A glutamate on one helix of the target lies within reach of an arginine, an aspartate and a tryptophan of the starting nanobody. That target is the putative nucleosome assembly protein C36B7.08c from Schizosaccharomyces. All structures and changes in binding described here are computed, and none has been checked by experiment.

Target sequence: MEAAQAFENLANLEQEFGKAEIEILKKQNELFQPLFEQRRDILKTINNFWVVVLEAAGDEISQYITPEDSVLLEKLENIYVERFNEKEPRDVRISLTFQPNEYLQDDNLTLVKEVRIKEEKAKDDEGLEKKITKYTSQPVDIHWKPGKSLFRKNKKLPPNFFDYFQWTGEEEDDDFDGATLTIFLAEDLFPNAVKYFTEAMTEEASDEDESVDLEEDEEEEDEEDEEGDEEKQEPPSKKSKKSN

Starting nanobody: QVQLVESGGGSVQAGGSLRLSCAASGYISSIFTIGWFRQAPGKEREGVAALRIGSGDTYYADSVKGRFTVSLDNAKNTVYLQMNSLKPEDTALYYCAADVRWSRHYLKPERYNYWGQGTQVTVSA

This is the structural model for those sequences.
């Protein structure tokens, strides 16, 4: 009886931790919103900022991008992530805004993907009822120019980046992991965009022997840049003992 | 798999011109960028020029800007390097390469996945 009651109390306490986490996220969204708006204005002055960030994101993004996708993505002007729901702070609206291009009609240069949390009841491996968190969305109506649609031609083909805008999270045979991409965009790429950009620019500048001091404050990322990419790929010669 | 074959190398006097060709075959739909590289004896391979396949955007090393032009013939799946006002310092073995990943490191040879055999360019004083 005492052990059984203790585990019931711990389960109740876990629910209270969950409520507290939601309240923390609500406060974080409130405080960060005006800061991200100010950052958006600053980032408009940096040429190709978001293209550089997407390229620097690595496999999380590159796994989806075809050569033709990249032509449209190189016209990307802005990525913005909005936390719009005060009652459910995990709901997100992800907007991609493009310069005029050969793929999108001029009335559709901003693509908006709204993703919402849905809690469902399911059974665990022991048959006990539990709540499962699920991300869901709606297809986005994209106004492609004639013959320029980037949606995959049929479902036998691997999904590409723009198939994200068709993903709903409601279909059992869907081969697009839109939840993972949503979480990456909203919780990693967008908040850390300046870090991704800075690391990409530091890697380009390191061939010119000048940005070493900036890299020391970000040791994990500096070590990855030096150990993974530049050392293995760059120095076929003895002269590069400085850069490596 | 992507295969690349360079042609058009040769000898010219300083001030002359040559046009190199890079014919691509195989899974060419996977190619993001074609780059031109060169390697002089005793030196490291260096980037010369690059062309982003879909957009047609071009990139050049400072040492060749205004003298070299890269272009694409989609019908022949061939990328050209037009080299004008050649200098003895341009003497090198020239390679084309294909990058099948989305990368903005257009002139870094370590980012390229597939390479041609090279064609010699010799510029005499």
């Amino acid at each position: 009886m005492e052990a059984a009651q203790a585990f019931e109390n711990l389960a109740n306490l876990e629910q209270e931790f969950g409520k507290a986490e939601i309240e923390i996220l609500k406060k974080q969204n409130e405080l960060f919103q005006p800061l991200f708006e100010q950052r958006r204005d600053i980032l408009k002055t940096i040429n190709n900022f978001w293209v550089v960030v997407l390229e620097a994101a690595g496999d999380e993004i590159s796994q989806y991008i075809t050569p033709e996708d990249s032509v449209l993505l190189e016209k990307l002007e802005n990525i913005y992530v909005e936390r719009f729901n005060e009652k459910e702070p995990r709901d997100v609206r992800i907007s991609l805004t493009f310069q005029p291009n050969e793929y999108l009609q001029d009335d559709n240069l901003t693509l908006v993907k709204e993703v919402r949390i849905k809690e469902e009841k399911a059974k665990d491996d022991e048959g006990l009822e539990k709540k499962i968190t699920k991300y869901t969305s709606q297809p986005v109506d994209i106004h492609w120019k004639p013959g320029k649609s980037l949606f995959r031609k049929n479902k036998k083909l691997p999904p590409n980046f723009f198939d994200y805008f068709q993903w709903t999270g409601e279909e059992e045979d869907d081969d697009f992991d839109g939840a993972t991409l949503t979480i990456f965009l909203a919780e990693d790429l967008f908040p850390n965009a300046v870090k991704y950009f800075t690391e990409a620019m530091t890697e380009e500048a390191s061939d010119e022997d000048e940005s070493v001091d900036l890299e020391e404050d970000e040791e994990e990322e500096d070590e990855e840049d030096e150990e993974g990419d530049e050392e293995k790929q760059e120095p076929p010669s003895k002269k590069s003992k400085k850069s490596n | 798999q992507v295969q690349l074959v360079e042609s058009g190398g040769g000898s010219v006097q300083a001030g002359g011109s040559l046009r190199l060709s890079c014919a691509a075959s195989g899974y060419i739909s996977s190619i993001f960028t074609i780059g031109w590289f060169r390697q002089a004896p005793g030196k490291e391979r260096e980037g010369v020029a690059a062309l982003r396949i879909g957009s047609g955007d071009t990139y050049y090393a400072d040492s060749v800007k205004g003298r070299f032009t890269v272009s694409l013939d989609n019908a022949k799946n061939t990328v050209y390097l037009q080299m004008n006002s050649l200098k003895p310092e341009d003497t090198a073995l020239y390679y084309c390469a294909a990058d099948v990943r989305w990368s903005r490191h257009y002139l870094k040879p370590e980012r390229y996945n597939y390479w041609g055999q090279g064609t010699q360019v010799t510029v005499s004083a």

Numbering runs sequentially along each chain, with no antibody scheme. The glutamate is the target's Glu74, beside a hydrophobic patch that includes Val51, Leu54 and Ile65. Every swap below is in the nanobody, and the residues it contacts are the target's.

What happens when Asp99 in CDR3, which has no steady target contact, changes to Asn? The swap is expected to enhance affinity, and the variant becomes the working design. Asn99 makes no steady contact either, but the pose shifts: Arg52 hydrogen-bonds to the target's Ser70, while Arg104 and Tyr106 engage Glu74. Shedding a negative charge may suit this acidic target.

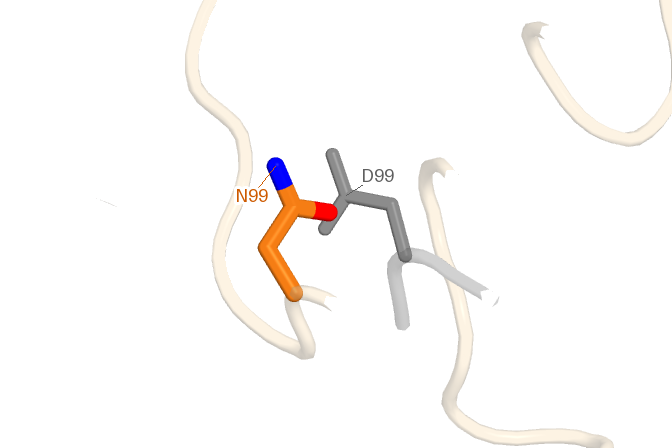
Asp99 to Asn, with no target residue near enough to draw; close-ups show old side chains in gray, new ones in orange and target residues in blue. Dashes in these pictures mark polar contacts in a single prediction; the text goes by what most predictions agree on, which may be fewer bonds.

Arg104 rests against Val51, Glu55 and Glu74, with a backbone hydrogen bond to Glu55. How does Arg104 to Lys fare, together with Tyr114 to Lys at a CDR3 position lacking steady contact? The result is a poorer predicted binder. Lys104 only packs against Glu55, and Lys114 finds no partner. Arginine's broad tip may matter beyond its charge, though either swap could be responsible.

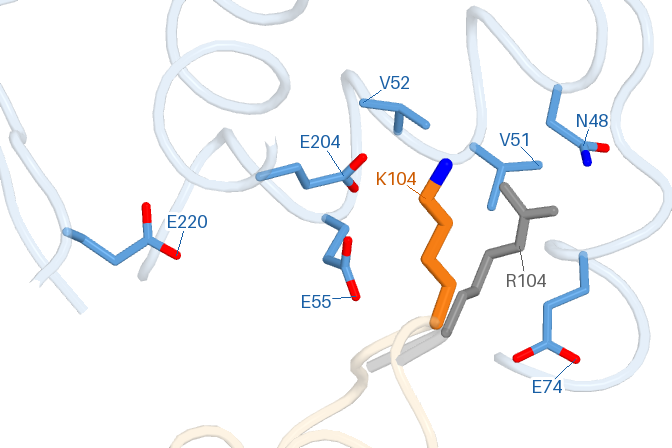
Arg104 to Lys, with the target's Val51, Glu55 and Glu74 among the residues drawn.

In CDR2, Arg52 bonds to Ser70 and forms a salt bridge with Glu74, whereas Glu110 in CDR3 holds nothing steadily. What follows from Arg52 to Ser plus Glu110 to Lys? The modelled interface improves, and both swaps are kept. Ser52 gives up those contacts and His105 loses a hydrogen bond to Glu204, but Lys110 pairs with Asp207 and Arg104 now forms a salt bridge with Glu74. The new charge pairs plausibly outweigh the losses.

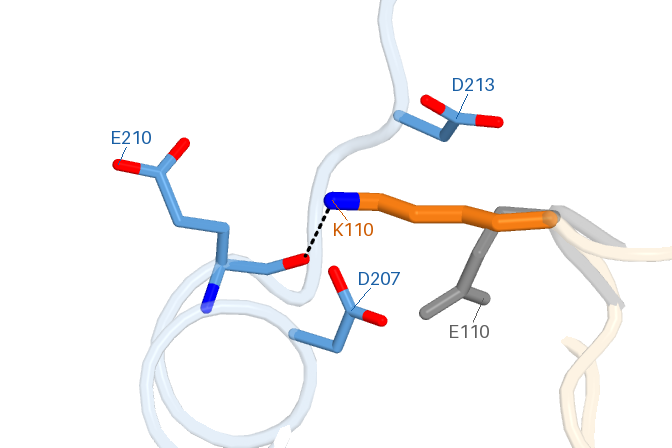
Glu110 to Lys near the target's Asp207, Glu210 and Asp213.

Trp102 in CDR3 covers Val51, Leu54, Glu55, Ile65, Ser70 and Leu73, and hydrogen-bonds to Glu74. Its neighbor Arg101 grazes Asp59 and Ser62. What do Arg101 to Ser and Trp102 to Glu do? They are predicted to diminish binding sharply, and no reliable pose emerges. A carboxylate probably fits badly on a greasy patch bordered by glutamates, and losing the arginine may add to the cost.

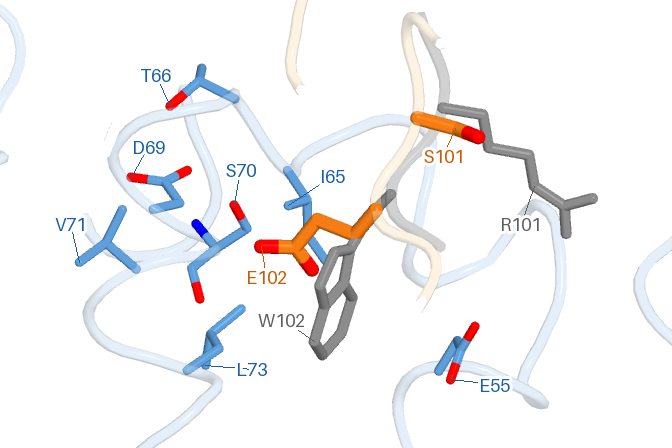
Trp102 to Glu and Arg101 to Ser, with target residues including Glu55, Ile65 and Leu73.

Neither Ile34 in CDR1 nor Ser52 touches the target steadily. Where do Ile34 to Met and Ser52 to Tyr lead? This variant is expected to be a weaker binder. Met34 remains out of contact, while Tyr52 hydrogen-bonds to Ser70 and leans on Val71 in a shifted pose. These added contacts do not explain the decline.

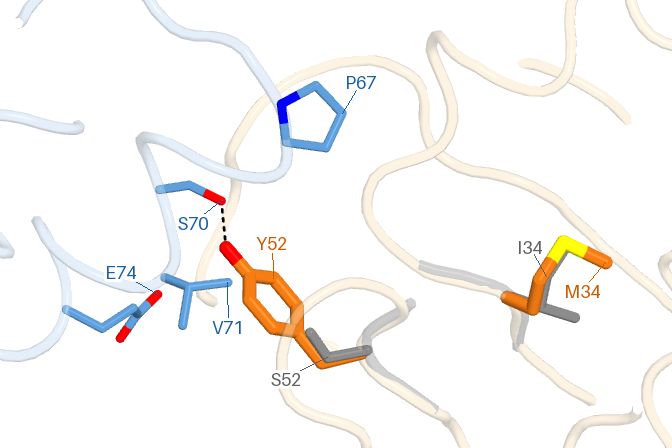
Ser52 to Tyr and Ile34 to Met, with the target's Pro67, Ser70, Val71 and Glu74.

With Trp102 lying across the hydrophobic patch and Ser103 just brushing Glu55, what is the effect of Trp102 to Lys and Ser103 to Gly? The modelled interface deteriorates badly, leaving no trustworthy pose. Lysine complements the nearby acids but presumably cannot replace a broad ring, and glycine may also loosen the loop.

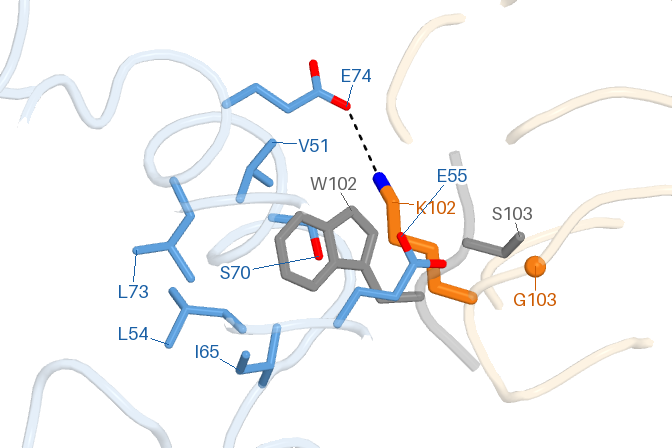
Trp102 to Lys and Ser103 to Gly, with target residues including Val51, Leu54 and Glu74.

How about Trp102 to Phe alone, at that same position over the patch and Glu74? It is expected to reduce affinity. Phe102 still covers Val51, Leu54, Glu55, Ile65 and Ser70, but loses Leu73 and Glu74. An aromatic ring seems enough to preserve a pose, while tryptophan's larger surface and ring NH may offer more.

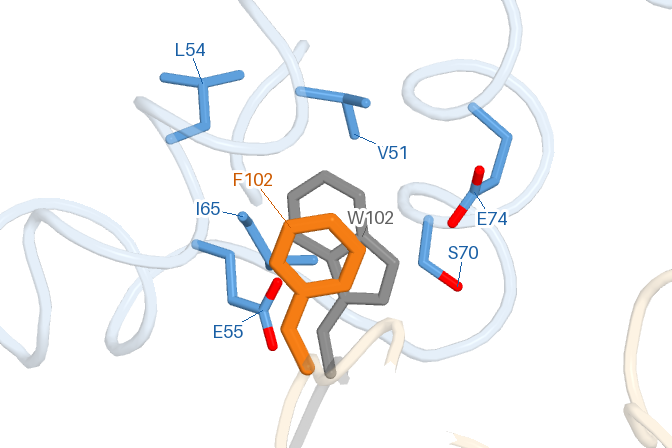
Trp102 to Phe among the target's Val51, Leu54, Glu55, Ile65, Ser70 and Glu74.

Gly54 in CDR2 skims Val71, and Arg111 in CDR3 forms salt bridges with Glu203 and Asp207. What comes of Gly54 to Ala with Arg111 to Tyr? The pair is predicted to boost binding and joins the working design. Ala54 settles against Pro67 and Tyr111 hydrogen-bonds to Asp207, although Trp102 lets go of Leu73 and its bond to Glu74. The added methyl may improve the fit, but this round cannot separate the two swaps.

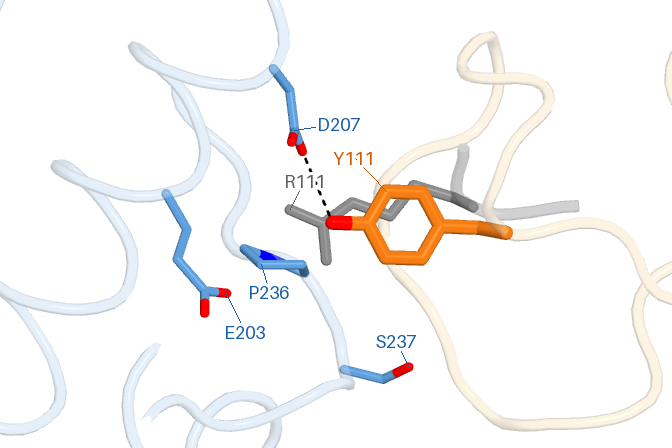
Arg111 to Tyr near the target's Glu203 and Asp207.

Phe32 in CDR1 lies along Ile65, Thr66, Pro67 and Ser70, while Tyr106 in CDR3 only grazes Glu74. How does the design respond to Phe32 to Leu and Tyr106 to Phe? It becomes a much poorer predicted binder. The pose is different, with Leu32 reaching only Thr66 and Pro67, and Phe106 making no steady contact. A flat ring probably spans this stretch better, though the missing hydroxyl could also count.

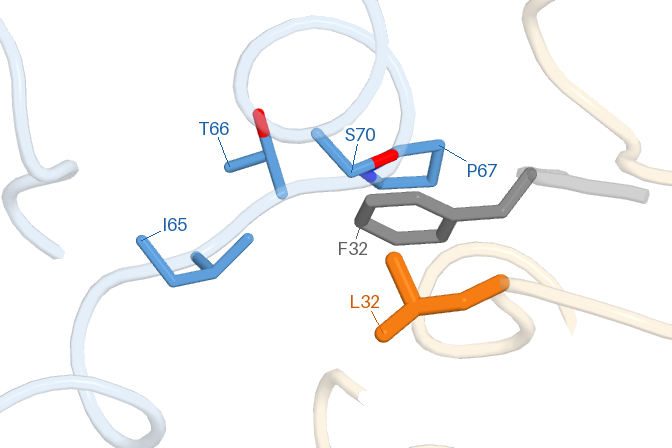
Phe32 to Leu beside the target's Ile65, Thr66, Pro67 and Ser70.

Ala54 now touches Pro67, and Lys110 pairs with Asp207. What if both revert, Ala54 to Gly and Lys110 to Glu? The modelled interface deteriorates. Gly54 merely skims Val71, and Glu110 puts a negative charge beside Asp207. Repulsion and lost packing are likely costs, which Trp102 does not offset by regaining Leu73 and Glu74.

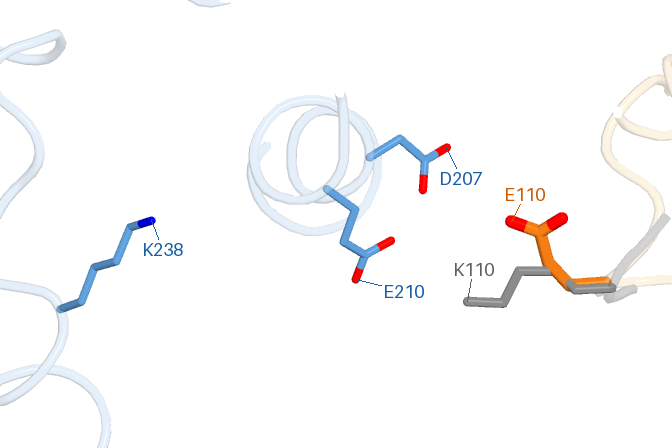
Lys110 to Glu near the target's Asp207, Glu210 and Lys238.

Arg104 and Lys110 form salt bridges with Glu74 and Asp207, respectively. What is the result of Arg104 to Gln and Lys110 to Ser? Together they are expected to reduce affinity greatly. Gln104 keeps the backbone bond to Glu55 and still touches Val51 and Glu74, and Trp102 recovers Leu73 and Glu74. Both salt bridges vanish, however, suggesting that at least one of these charges matters.

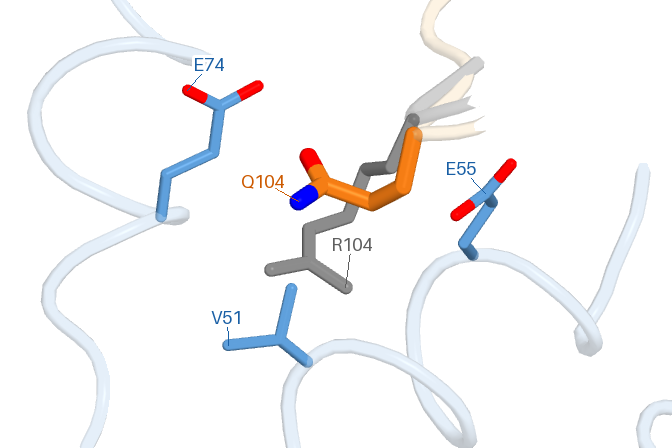
Arg104 to Gln beside the target's Val51, Glu55 and Glu74.

Trp102 covers the patch, and Arg104 reaches Val51, Glu55 and Glu74 beside it. How do Trp102 to Asn and Arg104 to Lys turn out? The variant is expected to be a far weaker binder, and it has no dependable pose. Lys104 allowed a pose earlier, so the small, polar Asn102 is the likelier cause.

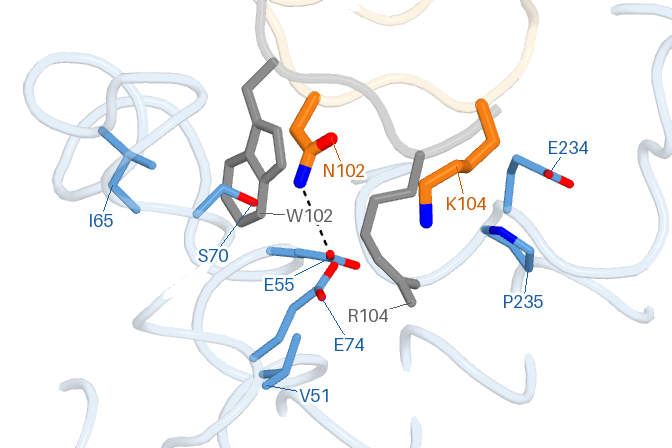
Trp102 to Asn and Arg104 to Lys, with target residues including Val51, Ile65 and Glu74.

Ser55 in CDR2 sits against Val71, so what does Ser55 to Pro do? It is predicted to diminish binding substantially. Pro55 still meets Val71, Arg101 gains a salt bridge with Asp59, and Ser103 bonds to the target's Glu55, but Ala54 leaves Pro67. The contacts alone hardly explain so large a drop; proline's rigid backbone may distort the loop.

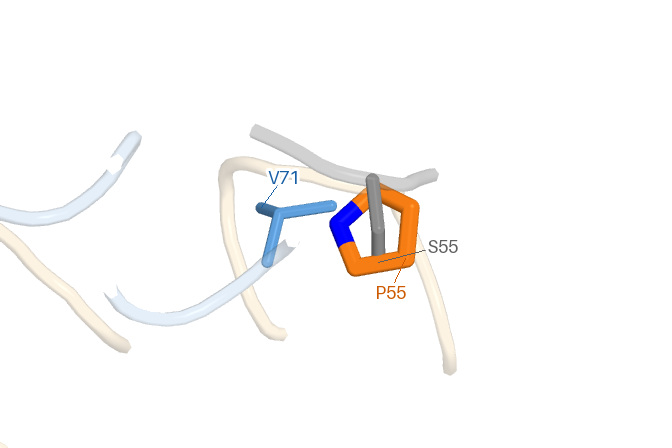
Ser55 to Pro next to the target's Val71.

With Phe32 along the stretch from Ile65 to Ser70, and Ser103 brushing Glu55, what do Phe32 to Tyr and Ser103 to Glu bring? The modelled interface deteriorates markedly. Tyr32 retains most of the packing and hydrogen-bonds to the backbone of Ile65, Arg101 pairs with Asp59, and Trp102 regains Leu73 and Glu74. Yet Glu103 sits near the like-charged Glu55, a plausible penalty, although the tyrosine may share the blame.

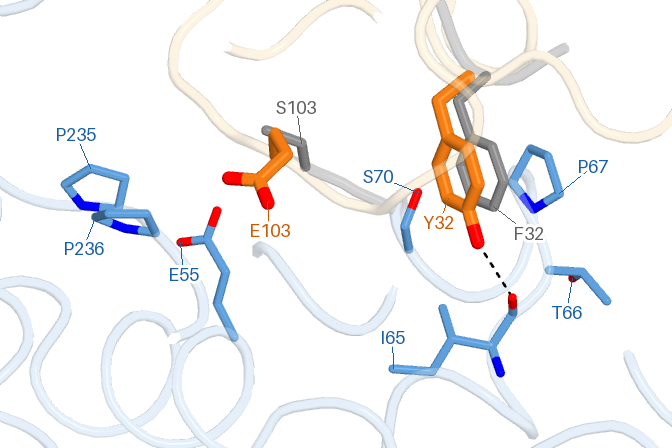
Phe32 to Tyr and Ser103 to Glu, with target residues including Glu55, Ile65 and Pro67.

The best design overall carries Asp99 to Asn, Arg52 to Ser, Glu110 to Lys, Gly54 to Ala and Arg111 to Tyr. It is a far better predicted binder than the start, with a confidently modelled interface.

Final nanobody: QVQLVESGGGSVQAGGSLRLSCAASGYISSIFTIGWFRQAPGKEREGVAALSIASGDTYYADSVKGRFTVSLDNAKNTVYLQMNSLKPEDTALYYCAANVRWSRHYLKPKYYNYWGQGTQVTVSA

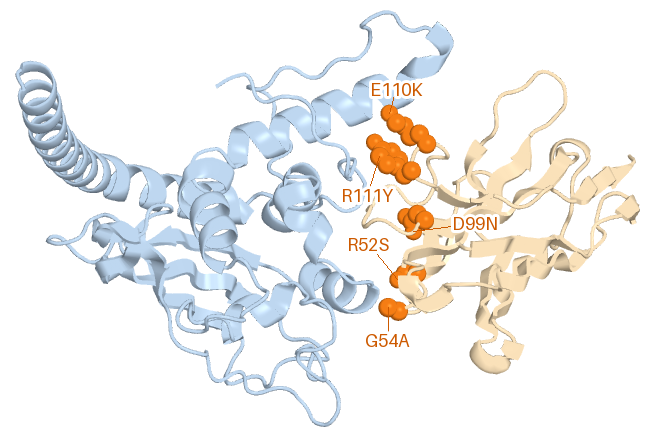
The whole final complex, with the target in pale blue, the nanobody in pale orange and side chains that differ from the start as orange spheres.

For this target, the predictions favor aromatic packing flanked by positive charge. On the nanobody, that means Trp102 over the target's Val51, Leu54 and Ile65, and Phe32 along Ile65 to Pro67. Arg104 and Lys110 meet the target's Glu74 and Asp207, supported by Tyr111 at Asp207 and His105 at Glu204. In CDR2, the favored residues are small: Ser52, Ala54 against Pro67 and Ser55 against Val71.

The predictions argue against non-aromatic residues at nanobody position 102 and proline at 55. Less firmly, since these swaps came in pairs, they disfavor acids at 103 and 110 and the replacement of Phe32 or Arg104. A neutral residue at 99 is preferred to aspartate, even without touching the target.